How does a binder cover a greasy surface that has charged groups set into it? Nonpolar side chains gain from being shielded from water, while a charge gives up water reluctantly unless it finds a polar partner. This site, on a PAAR domain-containing protein from an unclassified Lysobacter, presents both: its strands and loops carry leucines, valines and aromatic rings alongside an aspartate and an arginine. The binder is a nanobody. Every structure and every change in binding described here comes from computer prediction, with none measured at the bench.

The target sequence: MPKRYIIVVGDTTTAGGQTIEGLPDVRVACTDGGLRAVTCPGHAVTCGQCGRTTVLEGAIYFGNLRVAYDGAALACGHRLVSRKQRLVSVEVAEENTASDTTGPS

The starting nanobody: EVQLVESGGGLVQAGGSLGLSCSASGLDFILNSMGWYRQAPGKQREFVARIYIFGSTEYADTVKGRFTISRDNAKNTVYLQMNSLKPEDTAVYYCSSINFRGNEYWGQGTLVTVSS

This is the structural model for those sequences.
Amino acid sequence: MPKRYIIVVGDTTTAGGQTIEGLPDVRVACTDGGLRAVTCPGHAVTCGQCGRTTVLEGAIYFGNLRVAYDGAALACGHRLVSRKQRLVSVEVAEENTASDTTGPS
Amino acid sequence: EVQLVESGGGLVQAGGSLGLSCSASGLDFILNSMGWYRQAPGKQREFVARIYIFGSTEYADTVKGRFTISRDNAKNTVYLQMNSLKPEDTAVYYCSSINFRGNEYWGQGTLVTVSS
Repeated sequence: MPKRYIIVVGDTTTAGGQTIEGLPDVRVACTDGGLRAVTCPGHAVTCGQCGRTTVLEGAIYFGNLRVAYDGAALACGHRLVSRKQRLVSVEVAEENTASDTTGPS
Repeated sequence: EVQLVESGGGLVQAGGSLGLSCSASGLDFILNSMGWYRQAPGKQREFVARIYIFGSTEYADTVKGRFTISRDNAKNTVYLQMNSLKPEDTAVYYCSSINFRGNEYWGQGTLVTVSS
């Protein structure tokens, strides 16, 4: 199964902008030396073309914790892009990765 | 019920080392960030170190380079290795946990005394 870097606050989208929300008590060391909150489904993103939107897709890290990942879809249709960290990845299921959605999970 | 139990406190000479442990029960340990705080007599409780769910760590400036936090998810235990101890490190050390939803729990504390 492919692994994808997880998303933190300050990451971007395929259309610019940045993630603005994350879990304040779940942080990851970033390449700039900072600690950033991990972004999850339902969290807010400012898309450069669409304005405010939310994370739609996530992958289970463990138990009931779902996290956003590089390439995860936003409600606006654009996708997240990991830029800030290279330490943490999550396994992502490959089924229905195109426009064919079976619903959120 | 959640229980956090610290151990390893005691008396140590300045320049020495001491290892603290905190055993957790009643929680899903892998989904909790774990931390250490301390409170010296007459002072407010202060942050010492934290280890997040994914293993990234954070330290107070006053302990950076001397203290190391670590966790063993298989044993539901968080550790604080304290090296190059100073009299200013004398305090009651508290273990803390916080889950990704923000629920916070505390241990009873263990006393560390650093003699000059």

Residues are numbered sequentially along each chain, without an antibody numbering scheme. At the outset, the binder's CDR1 loop lies against the target's Phe62 and Leu65 and reaches Asp25. CDR2 covers the stretch from Asp25 to Ala29 and its neighbors, and CDR3 meets Leu23, Asp25, Asn64 and Leu65. Each variant makes a few swaps in the template, the best design so far, and is compared with it.

What happens with L31F, S56D and I98T, one swap in each binding loop? The modelled interaction gets much weaker. In the template, the binder's Leu31 rests on the target's Phe62 and Leu65, its Ser56 hydrogen bonds to the backbone of Ala29, and its Ile98 lies against Asp25. The variant cannot be placed reliably, so its contacts are unknown. A bulkier ring at 31 and a charge at 56 are both plausible causes.

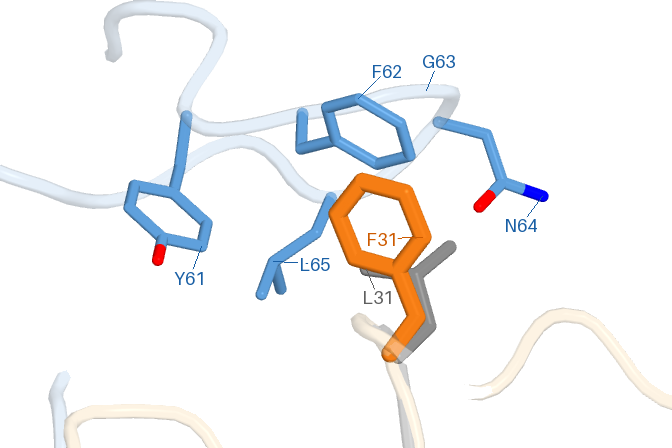
L31F laid onto the template's pose near the target's Phe62 and Leu65, with the old side chain gray, the new one orange and target residues blue. Throughout, dashed lines are the polar contacts of just the one model drawn; the discussion ignores those that don't recur across predictions.

How does the nanobody fare with S33G, E58L and F100H? These swaps are expected to reduce affinity sharply. The binder's Ser33 has a hydrogen bond to the backbone of the target's Asp25, Glu58 touches Leu35, and Phe100 covers Leu23, Asn64 and Leu65. Glycine cannot make that side-chain bond, and histidine is a smaller, more polar cover for two leucines. With no dependable pose, the blame cannot be divided.

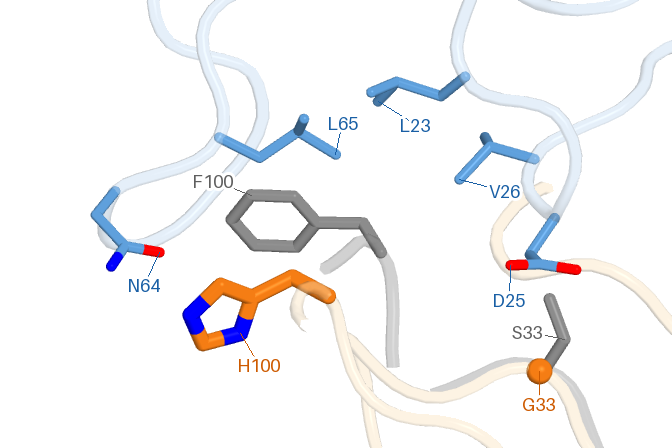
F100H and S33G laid onto the template's pose, with the target's Leu23, Asp25, Asn64 and Leu65.

What about two conservative swaps in CDR3, I98V and F100Y? The modelled interaction gets weaker. The binder's Val98 still meets the target's Asp25, and Tyr100 keeps Leu23 and Leu65 but loses the contact that phenylalanine makes with Asn64. The added hydroxyl may shift the ring, although the shorter side chain at 98 could also contribute.

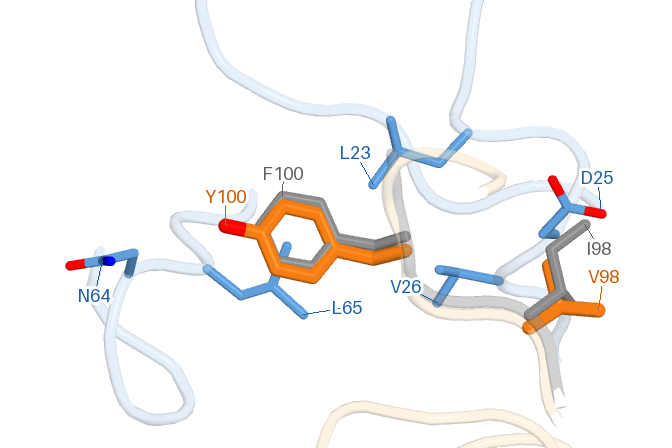
F100Y and I98V beside the target's Leu23, Asp25, Asn64 and Leu65.

What does pairing S56A with I98T do? It strengthens the modelled interaction. The binder's Ala56 gives up serine's hydrogen bond to the target's Ala29 and its contact with Val28, and only grazes Arg27, Ala29 and Leu35. Thr98 stays against Asp25, where a hydroxyl is plausibly a better neighbor for a carboxylate than isoleucine's hydrocarbon. Either swap could supply the gain, and both enter the template.

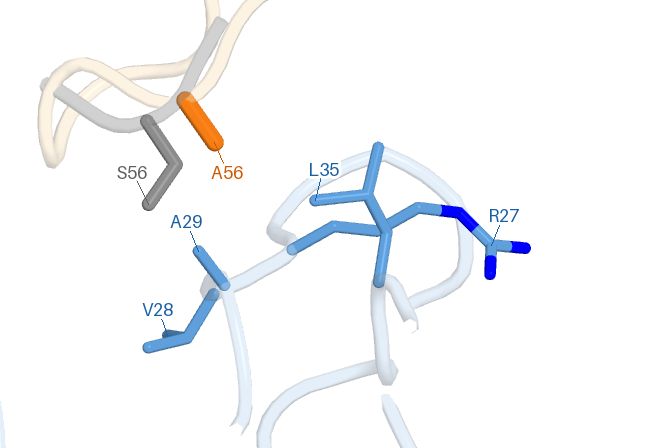
S56A beside the target's Arg27, Val28, Ala29 and Leu35.

How do D28S and I30V in CDR1 work out with N99D in CDR3? Together they are expected to enhance affinity. The binder's Val30 rests on the target's Phe62 just as isoleucine does, residue 28 still brushes that ring, and residue 99 remains at the fringe of Asp25. These unchanged contacts do not explain the gain. All three swaps are carried forward.

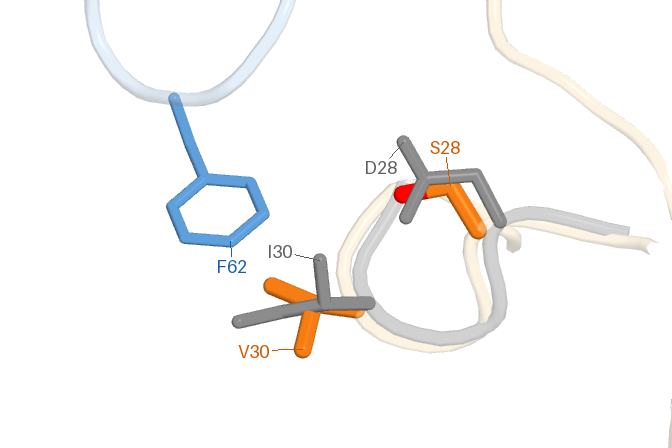
I30V and D28S next to the target's Phe62.

Where do S28D, A56T and T98D lead? The modelled interaction becomes far weaker, and the nanobody has no convincing position. The binder's Thr98 lies against the target's Asp25, so an aspartate there would bring like charges together. Threonine adds a branch where Ala56 now sits against the target's Leu35, and S28D returns a charge to the edge of Phe62. Repulsion and crowding are reasonable guesses.

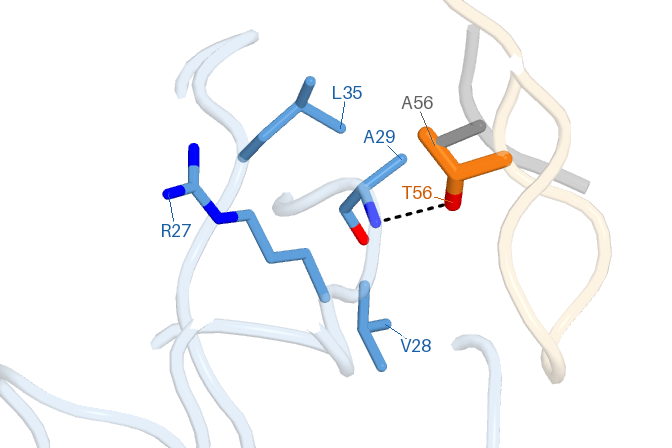
A56T with the target's Arg27, Val28, Ala29 and Leu35.

What is the effect of three larger side chains, S33F, A56E and T57F? Predicted affinity falls steeply. In the template, the binder's Ser33 is just within reach of the target's Asp25, while Ala56 and Thr57 border Leu35. The swaps would put a nonpolar ring beside a charge and a charge beside a leucine, with further bulk next door. That looks like a mismatch, but no trustworthy pose is available to confirm it.

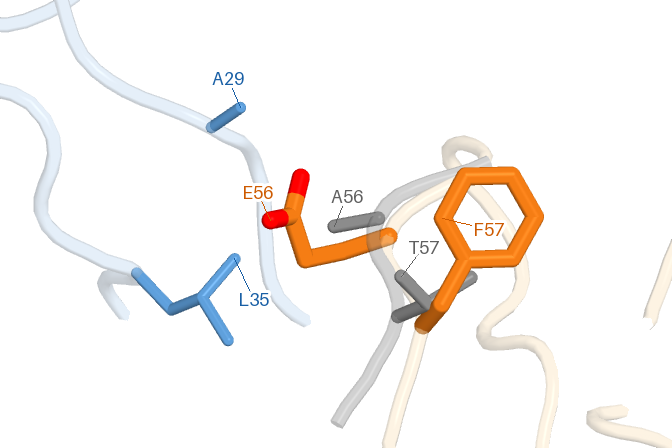
A56E and T57F near the target's Ala29 and Leu35.

And if S33R is combined with R101Y and G102S? The modelled interaction gets stronger. The binder's Ser33 and Gly102 only skim the target's Asp25, whereas Arg33 lies against it and forms a salt bridge, and Ser102 adds a hydrogen bond to it. Tyr101 touches the target's Asn64 as lightly as arginine does. Giving the aspartate polar partners from two loops is the likeliest explanation, and all three swaps join the template.

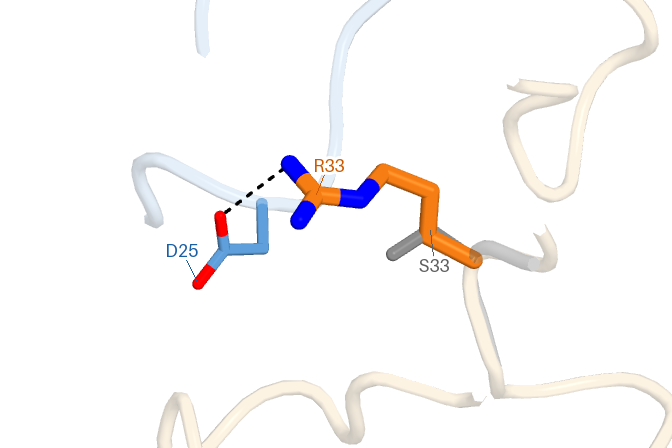
S33R beside the target's Asp25.

What comes of I53M, T98M and Y101N? They are expected to reduce affinity. The binder's Ile53 sits on the target's Val26, but methionine reaches to Tyr61 and Leu65 instead. Met98 still meets Asp25, while Asn101 makes no lasting contact. The binder's Arg33, though unchanged, also loses its close packing against Asp25, which suggests that swaps can disturb a useful neighbor.

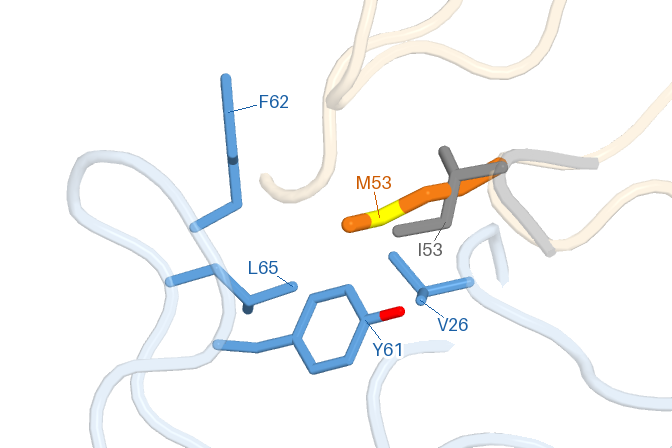
I53M among the target's Val26, Tyr61, Phe62 and Leu65.

How does the template respond to L31F with Y101L? The modelled interaction weakens greatly. The binder's Phe31 keeps the target's Phe62 but trades Leu65 for Gly63, and Leu101 loses tyrosine's light touch on Asn64. The ring apparently cannot fit against Phe62 and Leu65 together as leucine does. That agrees with the earlier variant containing Phe31, though neither tests the swap alone.

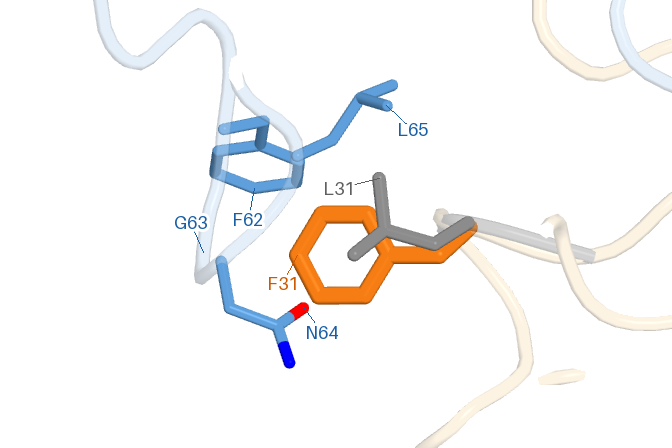
L31F beside the target's Phe62, Gly63, Asn64 and Leu65.

What if two leucines go into CDR2, through F54L and A56L? A large drop in affinity is predicted, with no reliable binding pose. The binder's Phe54 nestles among the target's Ile6, Val28, Tyr61 and Val88, a hydrophobic patch that leucine would probably cover less fully. At 56, leucine needs much more room beside the target's Ala29 and Leu35 than alanine does. Staying nonpolar at both positions is apparently not enough.

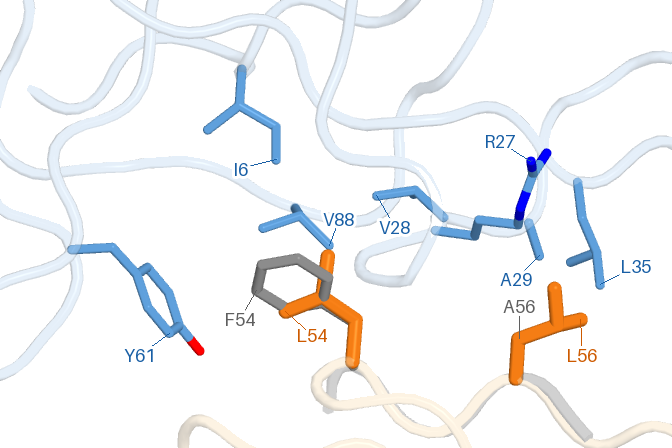
F54L and A56L laid onto the template's pose, with the target's Ile6, Val28, Ala29, Leu35, Tyr61 and Val88.

Do S28K, L31M and F100L help or hurt? They weaken the modelled interaction. The binder's residue 28 has no steady contact before or after, and Met31 keeps both the target's Phe62 and Leu65. The visible loss is at 100, where leucine holds only Leu65 and lets go of Leu23 and Asn64. A flat phenyl ring seems better able to span that surface.

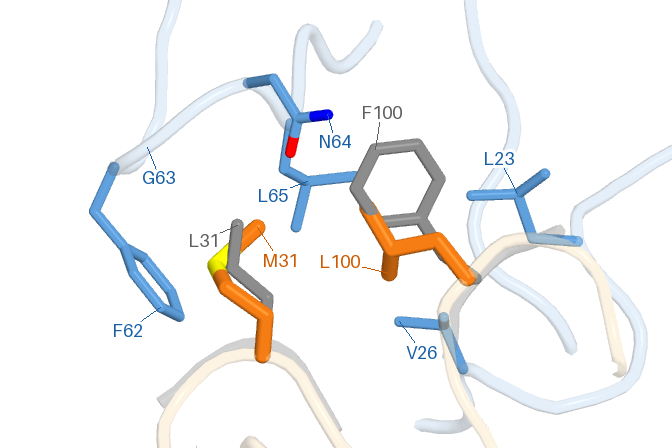
F100L and L31M with the target's Leu23, Phe62, Asn64 and Leu65.

What follows from R33K, A56V and S102W? The modelled interaction is much weaker, and the nanobody adopts a different pose. Its Lys33 pairs with the target's Glu21 in place of Asp25, and Val56 moves to Leu23. Trp102 gives up serine's bond to Asp25, lying on Ile20, Ala44, Val45 and Arg52 and hydrogen bonding to the backbone of Thr53. These new contacts belong to a less favorable arrangement, perhaps adopted because the larger side chains do not fit the original one.

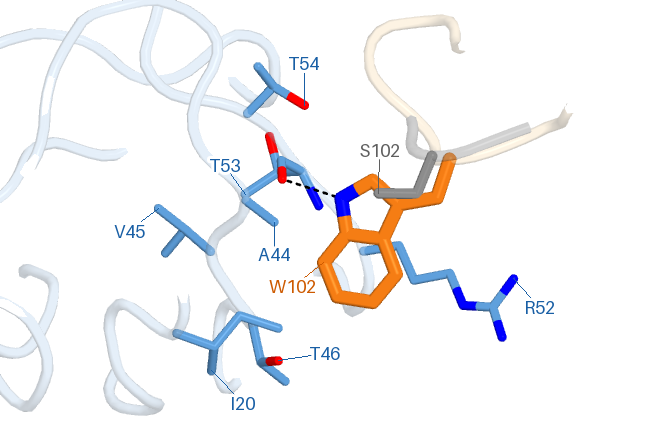
S102W with the old binder laid onto the new pose, near the target's Ile20, Ala44, Val45, Arg52 and Thr53.

What happens when R33S and S102G restore two starting residues, alongside E104Q? Predicted affinity goes down. The salt bridge and hydrogen bond to the target's Asp25 both disappear, and a new hydrogen bond from the binder's Tyr101 to Asn64 does not make up for them. The binder's residue 104 has no steady contact in either form. This supports Arg33 and Ser102 as a useful pair, without separating their contributions.

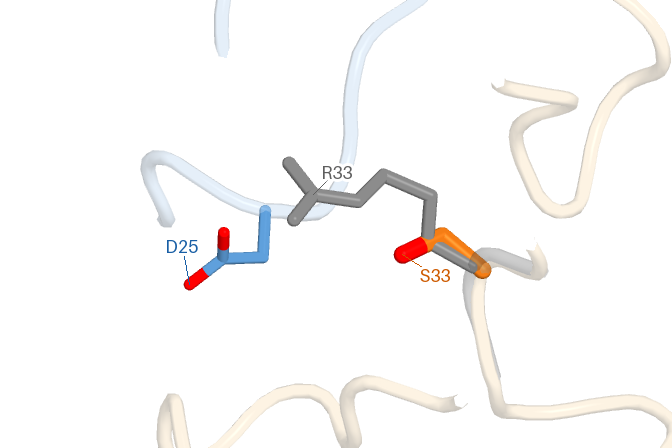
R33S next to the target's Asp25.

How do F54I and T98K turn out? They are expected to reduce affinity severely, and the predicted placement becomes unreliable. Lysine might seem a natural partner for the target's Asp25, which the binder's Thr98 touches, but it is long and would put another positive charge near the binder's Arg33. Isoleucine, meanwhile, removes the ring that spans the target's Ile6, Val28, Tyr61 and Val88. Either change could account for the result.

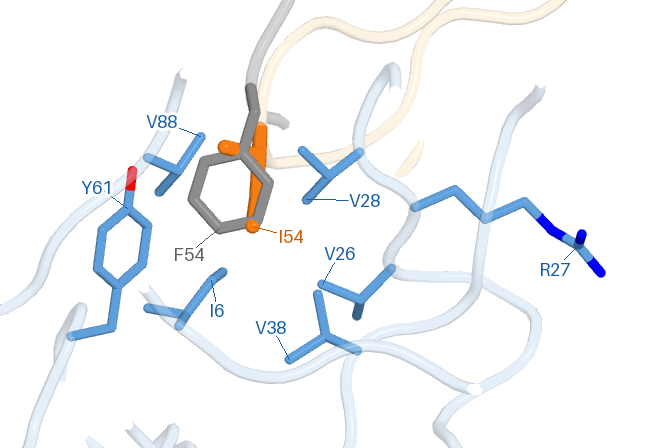
F54I among the target's Ile6, Val28, Tyr61 and Val88.

What do L31I and Y52K bring? The modelled interaction gets far weaker, with no settled pose. The binder's Tyr52 stretches across the target's Asp25, Val26, Arg27 and Leu35. Lysine would remove that broad surface and bring a positive charge near Arg27. Isoleucine at 31 branches closer to the backbone than leucine and may also sit differently on the target's Phe62 and Leu65.

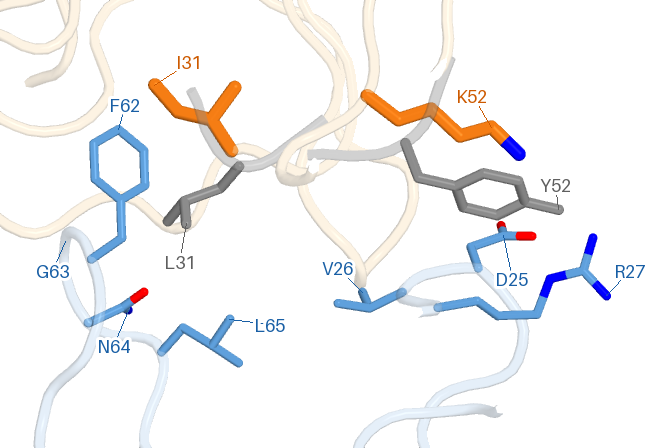
Y52K and L31I with the target's Asp25, Val26, Arg27, Phe62 and Leu65.

What about the two reversions A56S and Y101R? The modelled interaction weakens. The binder's Ser56 regains its hydrogen bond to the backbone of the target's Ala29, and Arg101 brushes Asn64 just as tyrosine does. The contacts alone do not explain the loss. One possibility is that the bond fails to repay the cost of taking serine's hydroxyl out of water, though the arginine may be responsible instead.

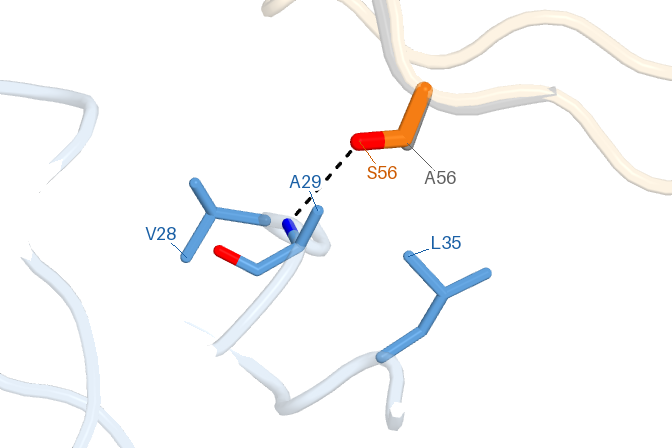
A56S beside the target's Val28, Ala29 and Leu35.

What is the result of F54T, T98V and S102Y? Affinity is expected to fall a long way, and no credible pose emerges. A small, polar threonine would leave much of the target's Ile6, Val28, Tyr61 and Val88 patch uncovered. Beside the target's Asp25, valine removes the hydroxyl of the binder's Thr98, and tyrosine puts a large ring where Ser102 makes its hydrogen bond. Two parts of the interface are probably disturbed at once.

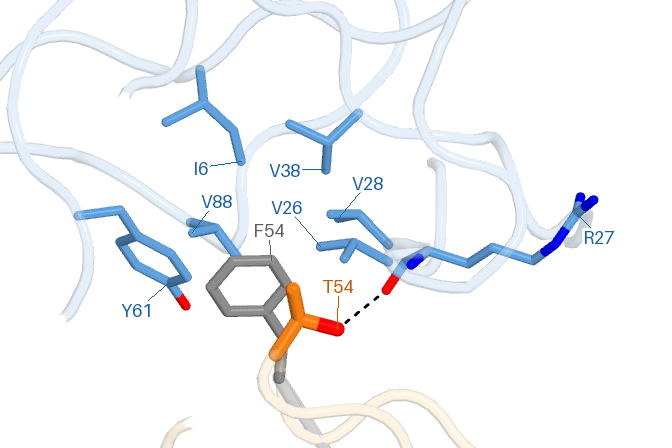
F54T among the target's Ile6, Val28, Tyr61 and Val88.

The best design overall is therefore the template carrying D28S, I30V, S33R, S56A, I98T, N99D, R101Y and G102S. Its modelled interaction is much stronger than that of the starting nanobody, and its interface is predicted with confidence.

Its sequence: EVQLVESGGGLVQAGGSLGLSCSASGLSFVLNRMGWYRQAPGKQREFVARIYIFGATEYADTVKGRFTISRDNAKNTVYLQMNSLKPEDTAVYYCSSTDFYSNEYWGQGTLVTVSS

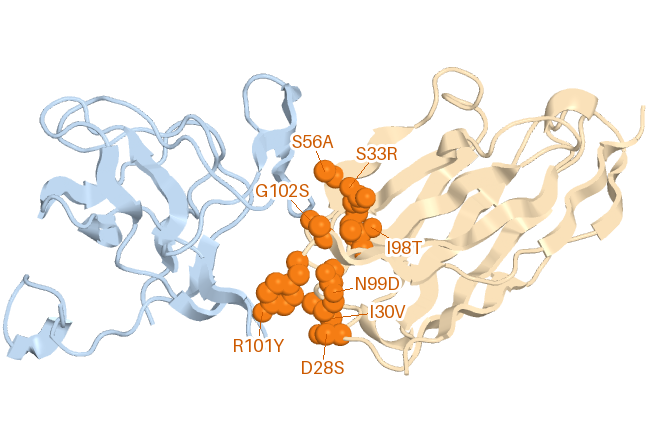
The whole final complex, with the target pale blue, the binder pale orange and the side chains that differ from the start as orange spheres.

So what does this target want from a binder? Every variant changes several residues, so the preferences are inferences, but the predictions favor closely fitted hydrophobic contacts together with polar partners for the target's Asp25. On the binder, they favor Phe54 over the target's Ile6, Val28, Tyr61 and Val88, Phe100 across Leu23, Asn64 and Leu65, and Tyr52 along Asp25 to Arg27. Medium-sized aliphatic residues complete the cover, with the binder's Val30 on Phe62, Leu31 on Phe62 and Leu65, and Ile53 on Val26. Around Asp25, the favored binder residues are Arg33 for a salt bridge, Ser102 for a hydrogen bond and a compact Thr98. Position 56 does best with alanine.

The predictions weigh against replacing the binder's rings at 52, 54 and 100, putting a ring at 31 or 102, placing a charge at 98, and adding bulk or charge at 56. They also favor preserving the fit of the whole interface over collecting individual hydrogen bonds, since several variants gain one and still have lower predicted affinity.